Student: The target is the bacterial bleomycin resistance protein: MIKLAIPLLHVSDPIAAEKFYCDNLGFQKTFTYRPFGDSGPCYFGLARDDIRIHLSSFPDDGKPGSAIVLIVEDVDALYKEFTGRNTKIDLVPTDQSWGNREMYIKDPDENSIRFTQWTNKET

The starting design is an 87-residue minibinder: MKVELSLEGDKVRIKTEDGKIFYIYAEAAYYILKGKAAYFMIQFEENGFVYDEKGNPVDEKELNEVARMVMKHKEKFEKVVKEYLSQ

Predicted complex (target, then binder):
């Protein structure tokens, strides 16, 4: 039985990435691993709600410019929150012809976070 | 800072010059020495990989201090990790 998936995203600037995910997207940092000091690579754990994401600036950890999809209950509520956090929105909440309402946000390394609300959940 | 190391099962016991005692999984020390992160961080996130003398996971500050000790005392840790891997 598969229990959980934790996306691993590559980031080039750990300080900028931490600020973006925590300040702009409302994640909490769960741990930091930086064995080579302030100028070396860093590995972060992040959590929000029921999901966890890992960020790494270590070589060979993750691929730059990856994409993840996060299924959400209310994409418009998130848009309002993220706007209040001064977050740049790359695609404002938009109804797609395939039955989703989607909002896209890119992090500083062009990783794409795609917030998706299923709108075809009618009884 | 000087450290005294001993292998205790699957962990390396670290006694610092100021009398503090830490335990680190020998496997975690191995990957730290190799400059790897994802290889062990995903596996140990729930349980930690550095512990205090009472067996509790250390806080984030101490976790990173111990990881830096591994690199600062690379030759000593390599010797103990080699002992572990030879089992």
């Amino acid at each position: 039985m598969i229990k959980l998936a934790i996306p691993l995203l590559h980031v080039s600037d750990p300080i900028a990435a931490e600020k973006f995910y925590c300040d702009n997207l409302g994640f909490q940092k769960t741990f930091t691993y930086r064995p080579f000091g302030d100028s070396g690579p860093c590995y972060f754990g992040l959590a929000r709600d029921d999901i966890r994401i890992h960020l790494s600036s270590f070589p060979d950890d993750g691929k730059p410019g990856s994409a993840i999809v996060l299924i959400v209950e209310d994409v418009d509520a998130l848009y309002k929150e993220f706007t209040g956090r001064n977050t740049k929105i790359d695609l404002v909440p938009t109804d797609q012809s395939w039955g989703n309402r989607e909002m896209y946000i890119k992090d500083p390394d062009e990783n794409s976070i795609r917030f998706t609300q299923w709108t075809n959940k009618e009884t | 800072m000087k450290v005294e190391l001993s292998l205790e099962g699957d962990k390396v016991r670290i006694k610092t010059e100021d009398g503090k005692i830490f335990y680190i999984y020998a496997e975690a020390a191995y990957y730290i020495l190799k400059g790897k992160a994802a290889y062990f961080m995903i596996q140990f996130e729930e349980n930690g990989f550095v512990y205090d003398e009472k067996g509790n996971p250390v806080d984030e500050k101490e976790l990173n201090e111990v990881a830096r000790m591994v690199m600062k005392h690379k030759e000593k840790f390599e010797k103990v990790v080699k002992e572990y891997l030879s089992q």

Where do they meet?

Tutor: Every structure and outcome here is predicted by a model, with no binding measured. The target offers an aromatic patch of Phe31, Tyr33 and Tyr43 on its strands, with Arg52 and His54 nearby, while its loops supply Pro35, Phe36, Phe58 and Asp61. The binder's second helix covers the patch, and its third follows target residues 31 to 36.

Student: The first mutant changes binder methionine 41 to arginine and glutamate 45 to lysine. Met41 lies on the aromatic patch, and Glu45 forms a salt bridge with target Arg52 and a hydrogen bond with His54. Would it outcompete the start?

Tutor: No, it is predicted to lose, and no reliable complex emerges. The likely trouble is positive charge, placed both on a nonpolar patch and beside target Arg52.

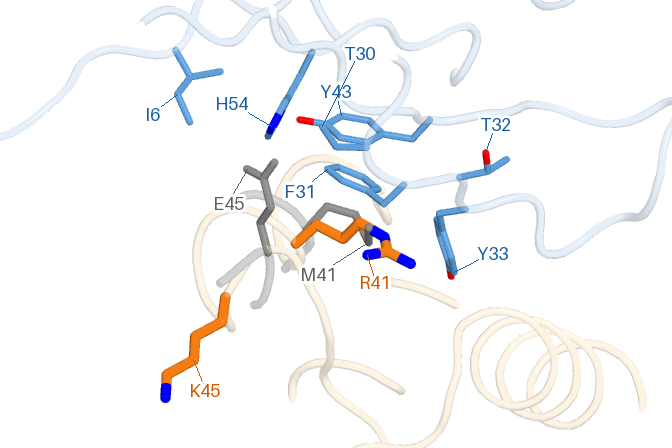
Methionine 41 to arginine and glutamate 45 to lysine near target Phe31, Tyr33 and His54, with old side chains gray, new ones orange and target residues blue. Only one of the repeated predictions is pictured each time, with dashes for its possible hydrogen bonds; the text goes by what most predictions agree on, which may be fewer bonds.

Student: Take isoleucine 42 to leucine, glutamate 45 to histidine and leucine 63 to glutamine. Glu45 holds the salt bridge, while Ile42 and Leu63 graze target His54 and Tyr33 respectively. Is this affinity-enhancing, reducing or neutral?

Tutor: Affinity-reducing, in the prediction. The binder's placement becomes uncertain, perhaps because histidine cannot supply the negative charge that pairs with target Arg52.

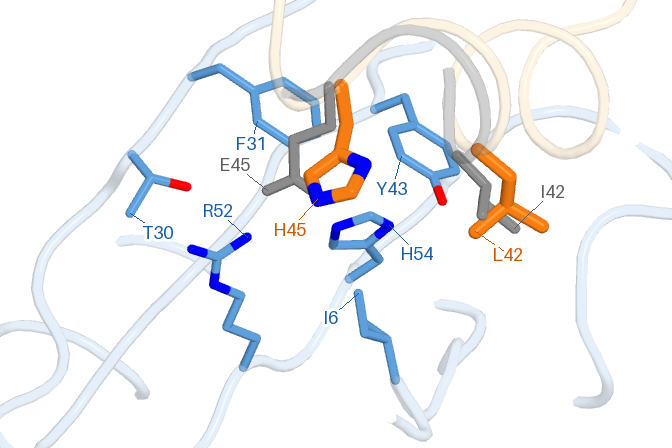
Glutamate 45 to histidine and isoleucine 42 to leucine, with target Phe31, Arg52 and His54.

Student: Binder Ala37 nestles among target Tyr33, Tyr43 and Phe58, and binder Glu60 touches Phe31 and hydrogen-bonds to the Thr32 backbone. Would ordering alanine 37 to tyrosine with glutamate 60 to glutamine give me a better binder?

Tutor: No, expect a far worse one, with no dependable docking. A tyrosine ring may not fit where a methyl group sits among three aromatics.

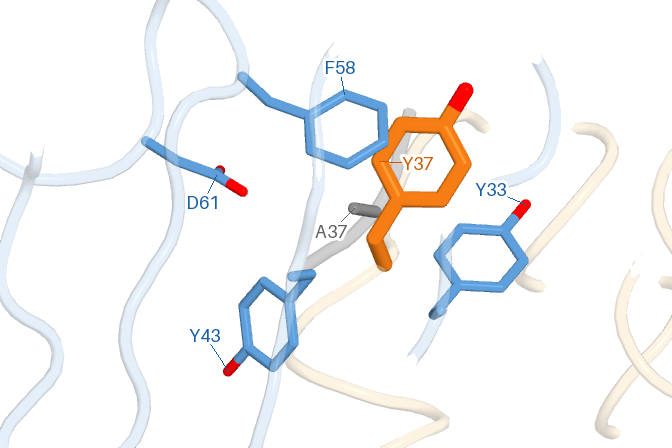
Alanine 37 to tyrosine, with target Tyr33, Tyr43 and Phe58.

Student: Binder Ile32 skims target Tyr33 and Phe36, and binder Phe49 rests on Tyr33. Does isoleucine 32 to leucine with phenylalanine 49 to isoleucine tighten or loosen the modelled complex?

Tutor: It loosens it, leaving no clear arrangement. Losing the ring at 49 could cost packing, though the two changes cannot be separated.

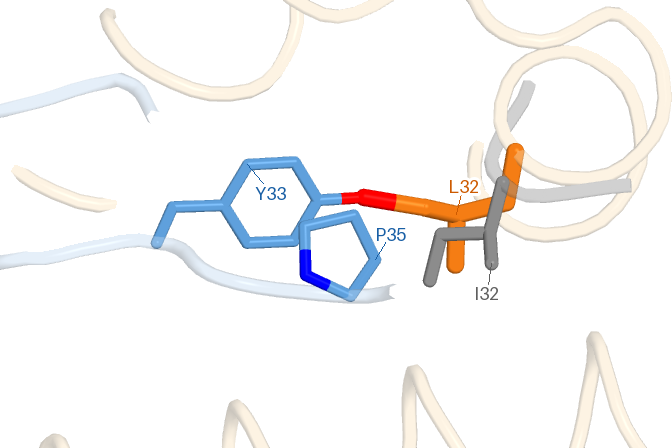
Isoleucine 32 to leucine, with target Tyr33 and Pro35.

Student: Binder Gly35 brushes target Phe36 and Phe58, and the backbone of binder Ala38 hydrogen-bonds to Asp61. Does glycine 35 to aspartate with alanine 38 to valine hurt or help?

Tutor: It hurts predicted binding greatly, and the model cannot place the binder with confidence. The loop may need glycine's flexibility, or branched valine may sit poorly in the helix.

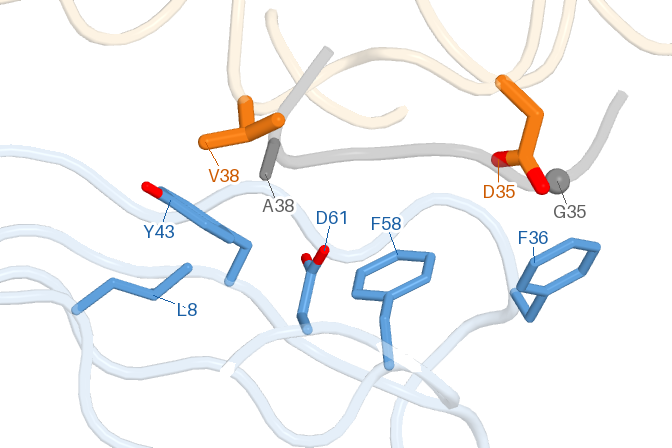
Alanine 38 to valine and glycine 35 to aspartate, with target Phe36, Phe58 and Asp61.

Student: Next come glutamate 46 to aspartate and glutamate 60 to leucine. Glu46 also forms a salt bridge with target Arg52, and Glu60 bonds to target Thr32. Would this mutant outcompete the start?

Tutor: No, the prediction is that it loses. With no trustworthy structure, I can only infer that aspartate reaches less well or that leucine forfeits the hydrogen bond.

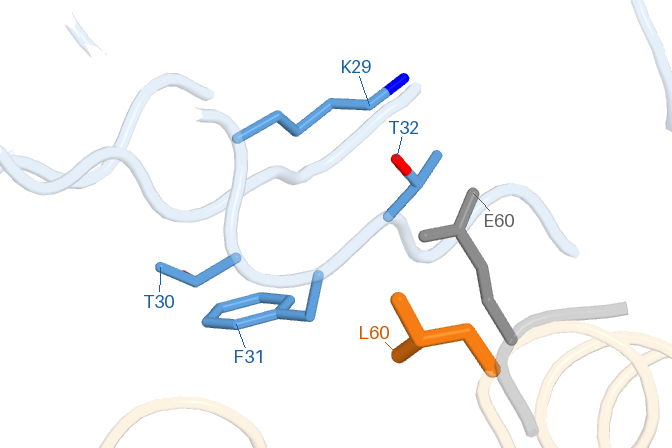
Glutamate 60 to leucine, with target Phe31 and Thr32.

Student: How would you categorise lysine 36 to tryptophan with glutamate 60 to serine? Lys36 only just reaches target Tyr33, while Glu60 lies against target Phe31 and Thr32.

Tutor: As reducing predicted affinity, with the binding geometry unresolved. Tryptophan might crowd the loop, or serine might be too short to keep glutamate's contacts.

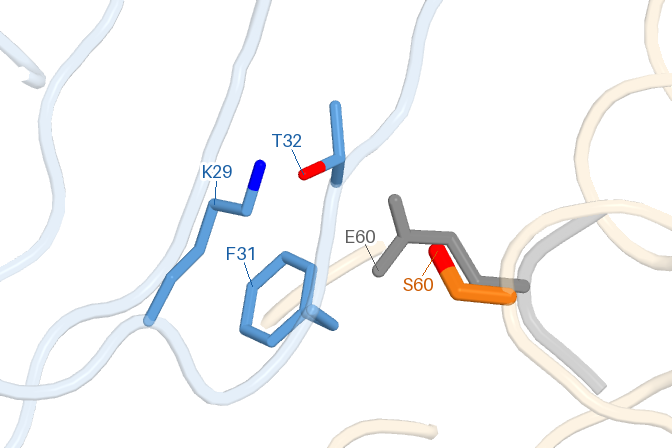
Glutamate 60 to serine, with target Lys29, Phe31 and Thr32.

Student: Would methionine 41 to phenylalanine with arginine 68 to histidine be a better binder to order? Met41 covers the aromatic patch, and Arg68 lies on target Pro35 and hydrogen-bonds to the Arg34 backbone.

Tutor: No, a worse one is predicted, without a convincing complex. A rigid ring may fit the patch less well than flexible methionine, and histidine may miss the backbone bond.

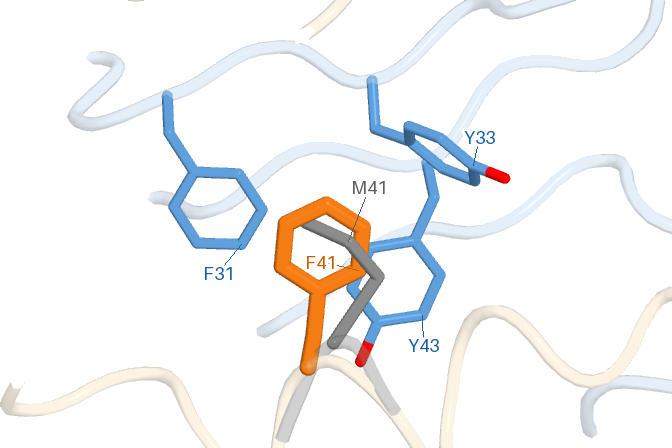
Methionine 41 to phenylalanine, with target Phe31, Tyr33 and Tyr43.

Student: In the binder's third helix, Ala67 and Arg68 meet target Pro35, and Met71 meets Phe36. Do alanine 67 to isoleucine, arginine 68 to phenylalanine and methionine 71 to phenylalanine tighten or loosen the complex?

Tutor: They loosen the modelled complex greatly, and it has no settled geometry. Bulky side chains probably crowd the target loop, and phenylalanine's ring cannot replace arginine's hydrogen bond.

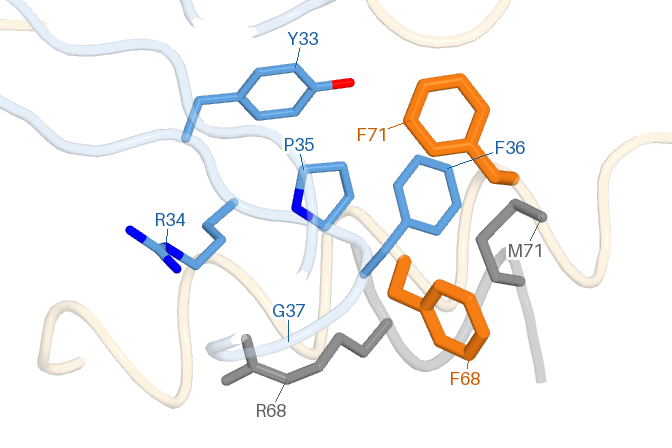
Arginine 68 to phenylalanine and methionine 71 to phenylalanine, with target Arg34, Pro35 and Phe36.

Student: Say whether glutamate 45 to tyrosine with leucine 63 to serine hurts or helps. Glu45 engages target Phe31, Arg52 and His54, while Leu63 grazes target Tyr33.

Tutor: It hurts computed binding, and the docking is again uncertain. Three different replacements of Glu45 now appear in losing mutants, suggesting that its charge matters.

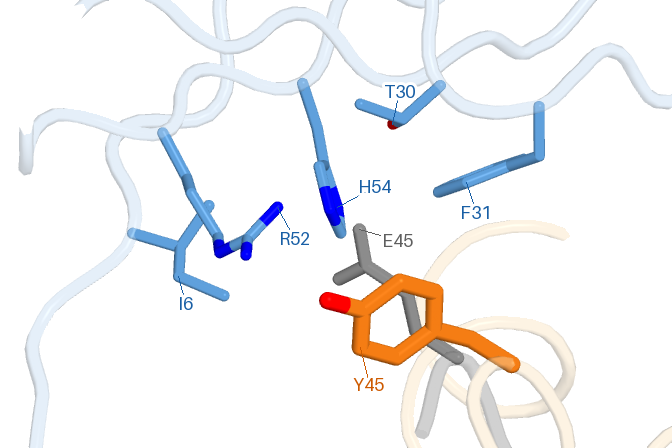
Glutamate 45 to tyrosine, with target Phe31, Arg52 and His54.

Student: What about isoleucine 42 to histidine with leucine 63 to methionine? The old residues make only glancing contact with target His54 and Tyr33. Would this outcompete the start?

Tutor: Yes, the prediction suggests it would, so it becomes the best design so far. Neither new residue keeps a consistent hold on the target, although binder Asn64 gains packing against target Tyr33. The contacts do not really explain the gain.

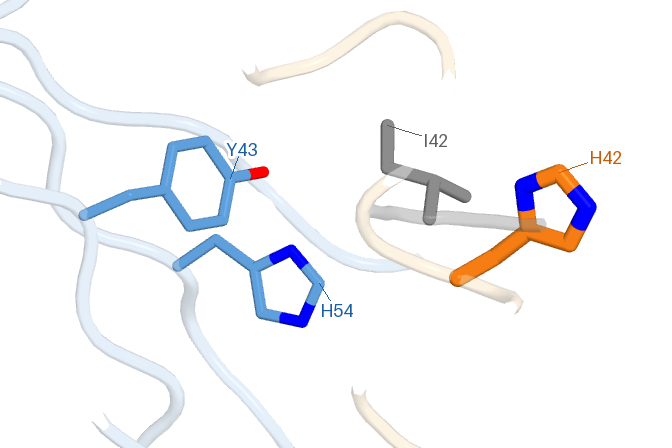
Isoleucine 42 to histidine, with target Tyr43 and His54.

Student: On that design, categorise alanine 37 to proline, alanine 38 to serine and arginine 68 to glutamine. Ala37 sits among target aromatics, Ala38 bonds through its backbone to target Asp61, and Arg68 holds target Arg34 and Pro35.

Tutor: Strongly affinity-enhancing in the model, and all three carry forward. Pro37 keeps the aromatic contacts and adds target Asp61, Ser38 adds a side-chain hydrogen bond to Asp61, and Gln68 preserves arginine's contacts. Target Tyr33 gains packing from binder Met63 and Ala67 but loses it from Ile32 and Phe49, and binder Glu45 loses its bond to His54. Proline may steady the helix's start while serine grips the carboxylate, but no single change can take the credit.

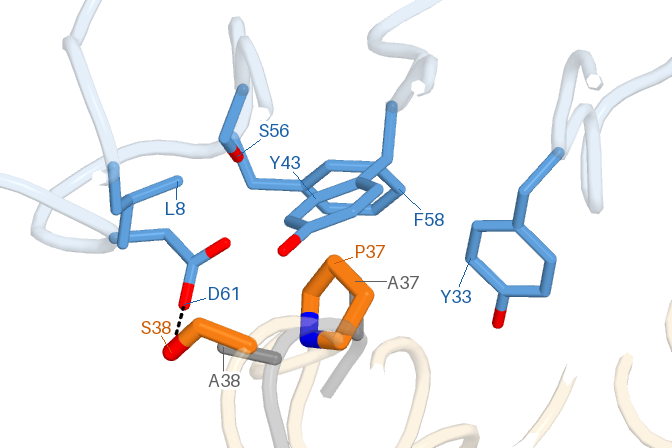
Alanine 37 to proline and alanine 38 to serine, with target Tyr33, Tyr43, Phe58 and Asp61.

Student: Binder Pro37 now fills that aromatic niche, and Gln68 bonds to target Arg34. Would ordering proline 37 to tyrosine with glutamine 68 to methionine improve on the best design so far?

Tutor: No, expect a far worse binder, which the model cannot reliably position. Tyrosine again looks too large for the niche, and methionine lacks glutamine's hydrogen-bonding amide.

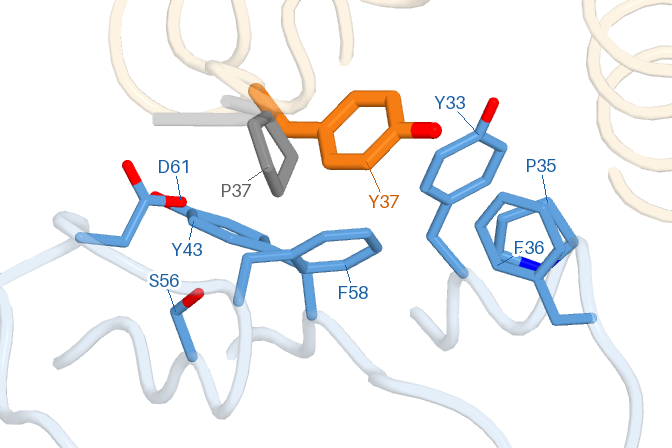
Proline 37 to tyrosine, with target Tyr33, Tyr43 and Phe58.

Student: Binder Gly35 lightly touches target Phe58 and Pro59, and binder Met41 still covers the patch. Does glycine 35 to alanine with methionine 41 to leucine tighten or loosen the complex?

Tutor: It loosens the modelled complex greatly. Ala35 rests on target Phe58, Leu41 reaches the same three aromatics, and binder Glu45 and Glu60 regain hydrogen bonds. However, target Asp61 loses its packing with binder Pro37 and its bond to the Ser38 backbone. The helix's start may have shifted, though the contacts only partly explain so large a drop.

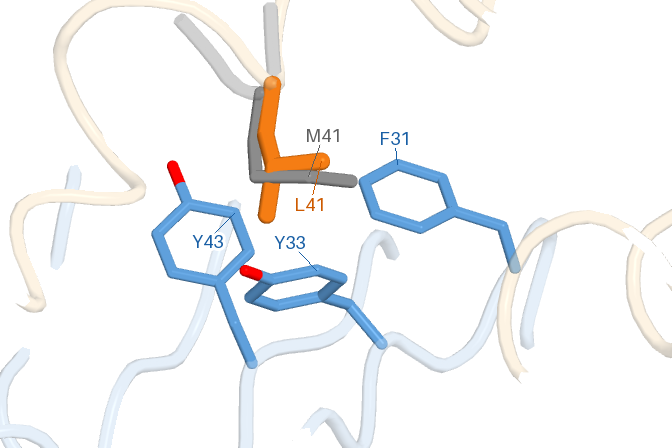
Methionine 41 to leucine, with target Phe31, Tyr33 and Tyr43.

Student: Does isoleucine 32 to methionine with phenylalanine 44 to tryptophan hurt or help? Ile32, in the first helix, skims target Tyr33, and Phe44, in the second, leans on target Phe31.

Tutor: It helps predicted binding, and both changes join the best design so far. Met32 packs against target Tyr33 and Trp44 stays on Phe31. Binder Glu45 trades a hydrogen bond to target Thr30 for bonding and packing with His54. A longer chain and a broader ring plausibly cover the patch more fully.

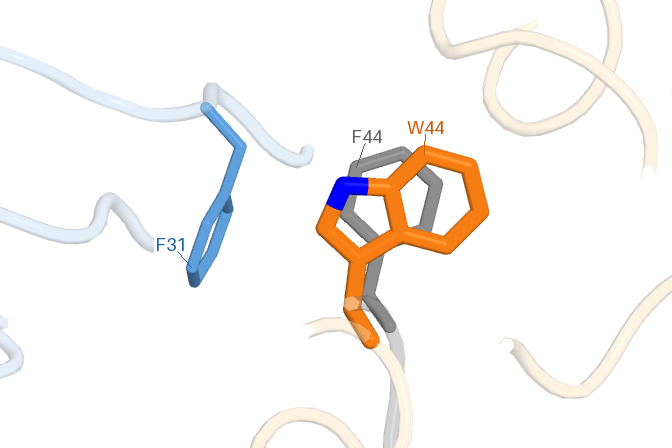
Phenylalanine 44 to tryptophan, with target Phe31.

Student: Would serine 38 to tyrosine with asparagine 64 to glutamate outcompete that design? Ser38 touches target Leu8 and bonds to Asp61, while Asn64 hydrogen-bonds to the target backbone at Thr32 and Arg34.

Tutor: No, it is predicted to lose heavily. Tyr38 lies against target Tyr43, Phe58 and Asp61, and Glu64 against Arg34, but neither keeps the hydrogen bonds. Binder Lys36 also loses its bond to the target Asp60 backbone, and binder Pro37 loses some packing. A new salt bridge from binder Glu60 to target Lys29 apparently cannot compensate.

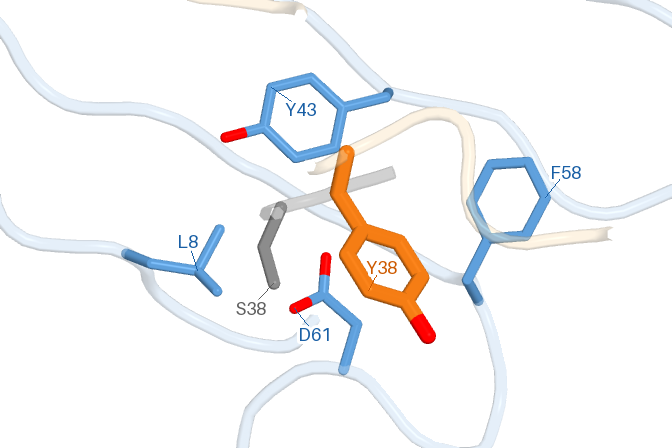
Serine 38 to tyrosine, with target Leu8, Tyr43, Phe58 and Asp61.

Student: Categorise serine 38 to asparagine with methionine 63 to tyrosine. Ser38 bonds to target Asp61, and Met63 rests on target Tyr33.

Tutor: Strongly affinity-reducing, as modelled. Asn38 touches target Leu8, Tyr43 and Asp61 without serine's hydrogen bonds, and Tyr63 leaves Tyr33 to bond with the target Thr32 backbone. Binder Lys36 and Pro37 lose their holds on target Asp60 and Asp61 respectively. Even a modestly larger residue at 38 may displace this region.

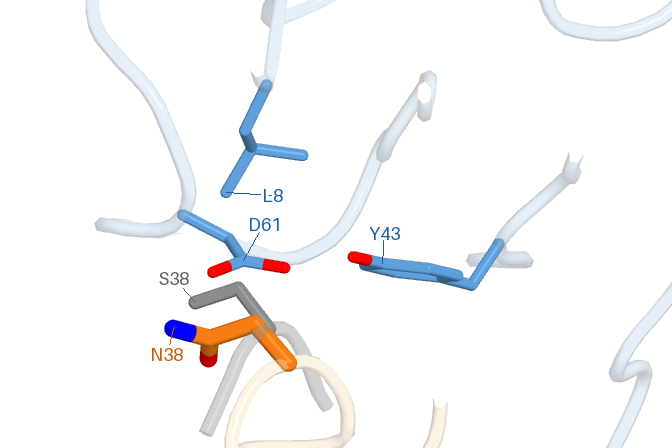
Serine 38 to asparagine, with target Leu8, Tyr43 and Asp61.

Student: Which design is best overall?

Tutor: The one carrying Met32, Pro37, Ser38, His42, Trp44, Met63 and Gln68. It is predicted to bind far better than the start, with a confidently modelled interface.

Its sequence is: MKVELSLEGDKVRIKTEDGKIFYIYAEAAYYMLKGKPSYFMHQWEENGFVYDEKGNPVDEKEMNEVAQMVMKHKEKFEKVVKEYLSQ

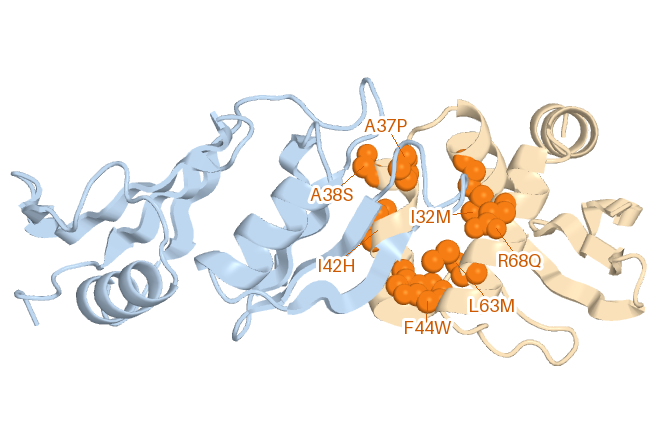
The final complex, with the target pale blue, the binder pale orange and side chains that differ from the start as orange spheres.

Student: So what does this target want from a binder?

Tutor: Changes always come in groups here, so the lessons for single positions are inferences. The predictions favor nonpolar cover for target Phe31, Tyr33 and Tyr43, supplied by binder Met32, Pro37, Phe40, Met41, Trp44 and Met63, with binder Ala67 and Met71 against the target's Pro35 loop.

Around that core they favor well-fitted polar groups: a small hydroxyl at binder position 38 for target Asp61, glutamate at 45 for target Arg52 and His54, and hydrogen-bond donors at 64 and 68 for the target backbone. They disfavor bulky residues at 37 or 38, replacing binder Gly35, Met41, Glu45 or Glu60, and loading 67, 68 and 71 with large hydrophobic side chains.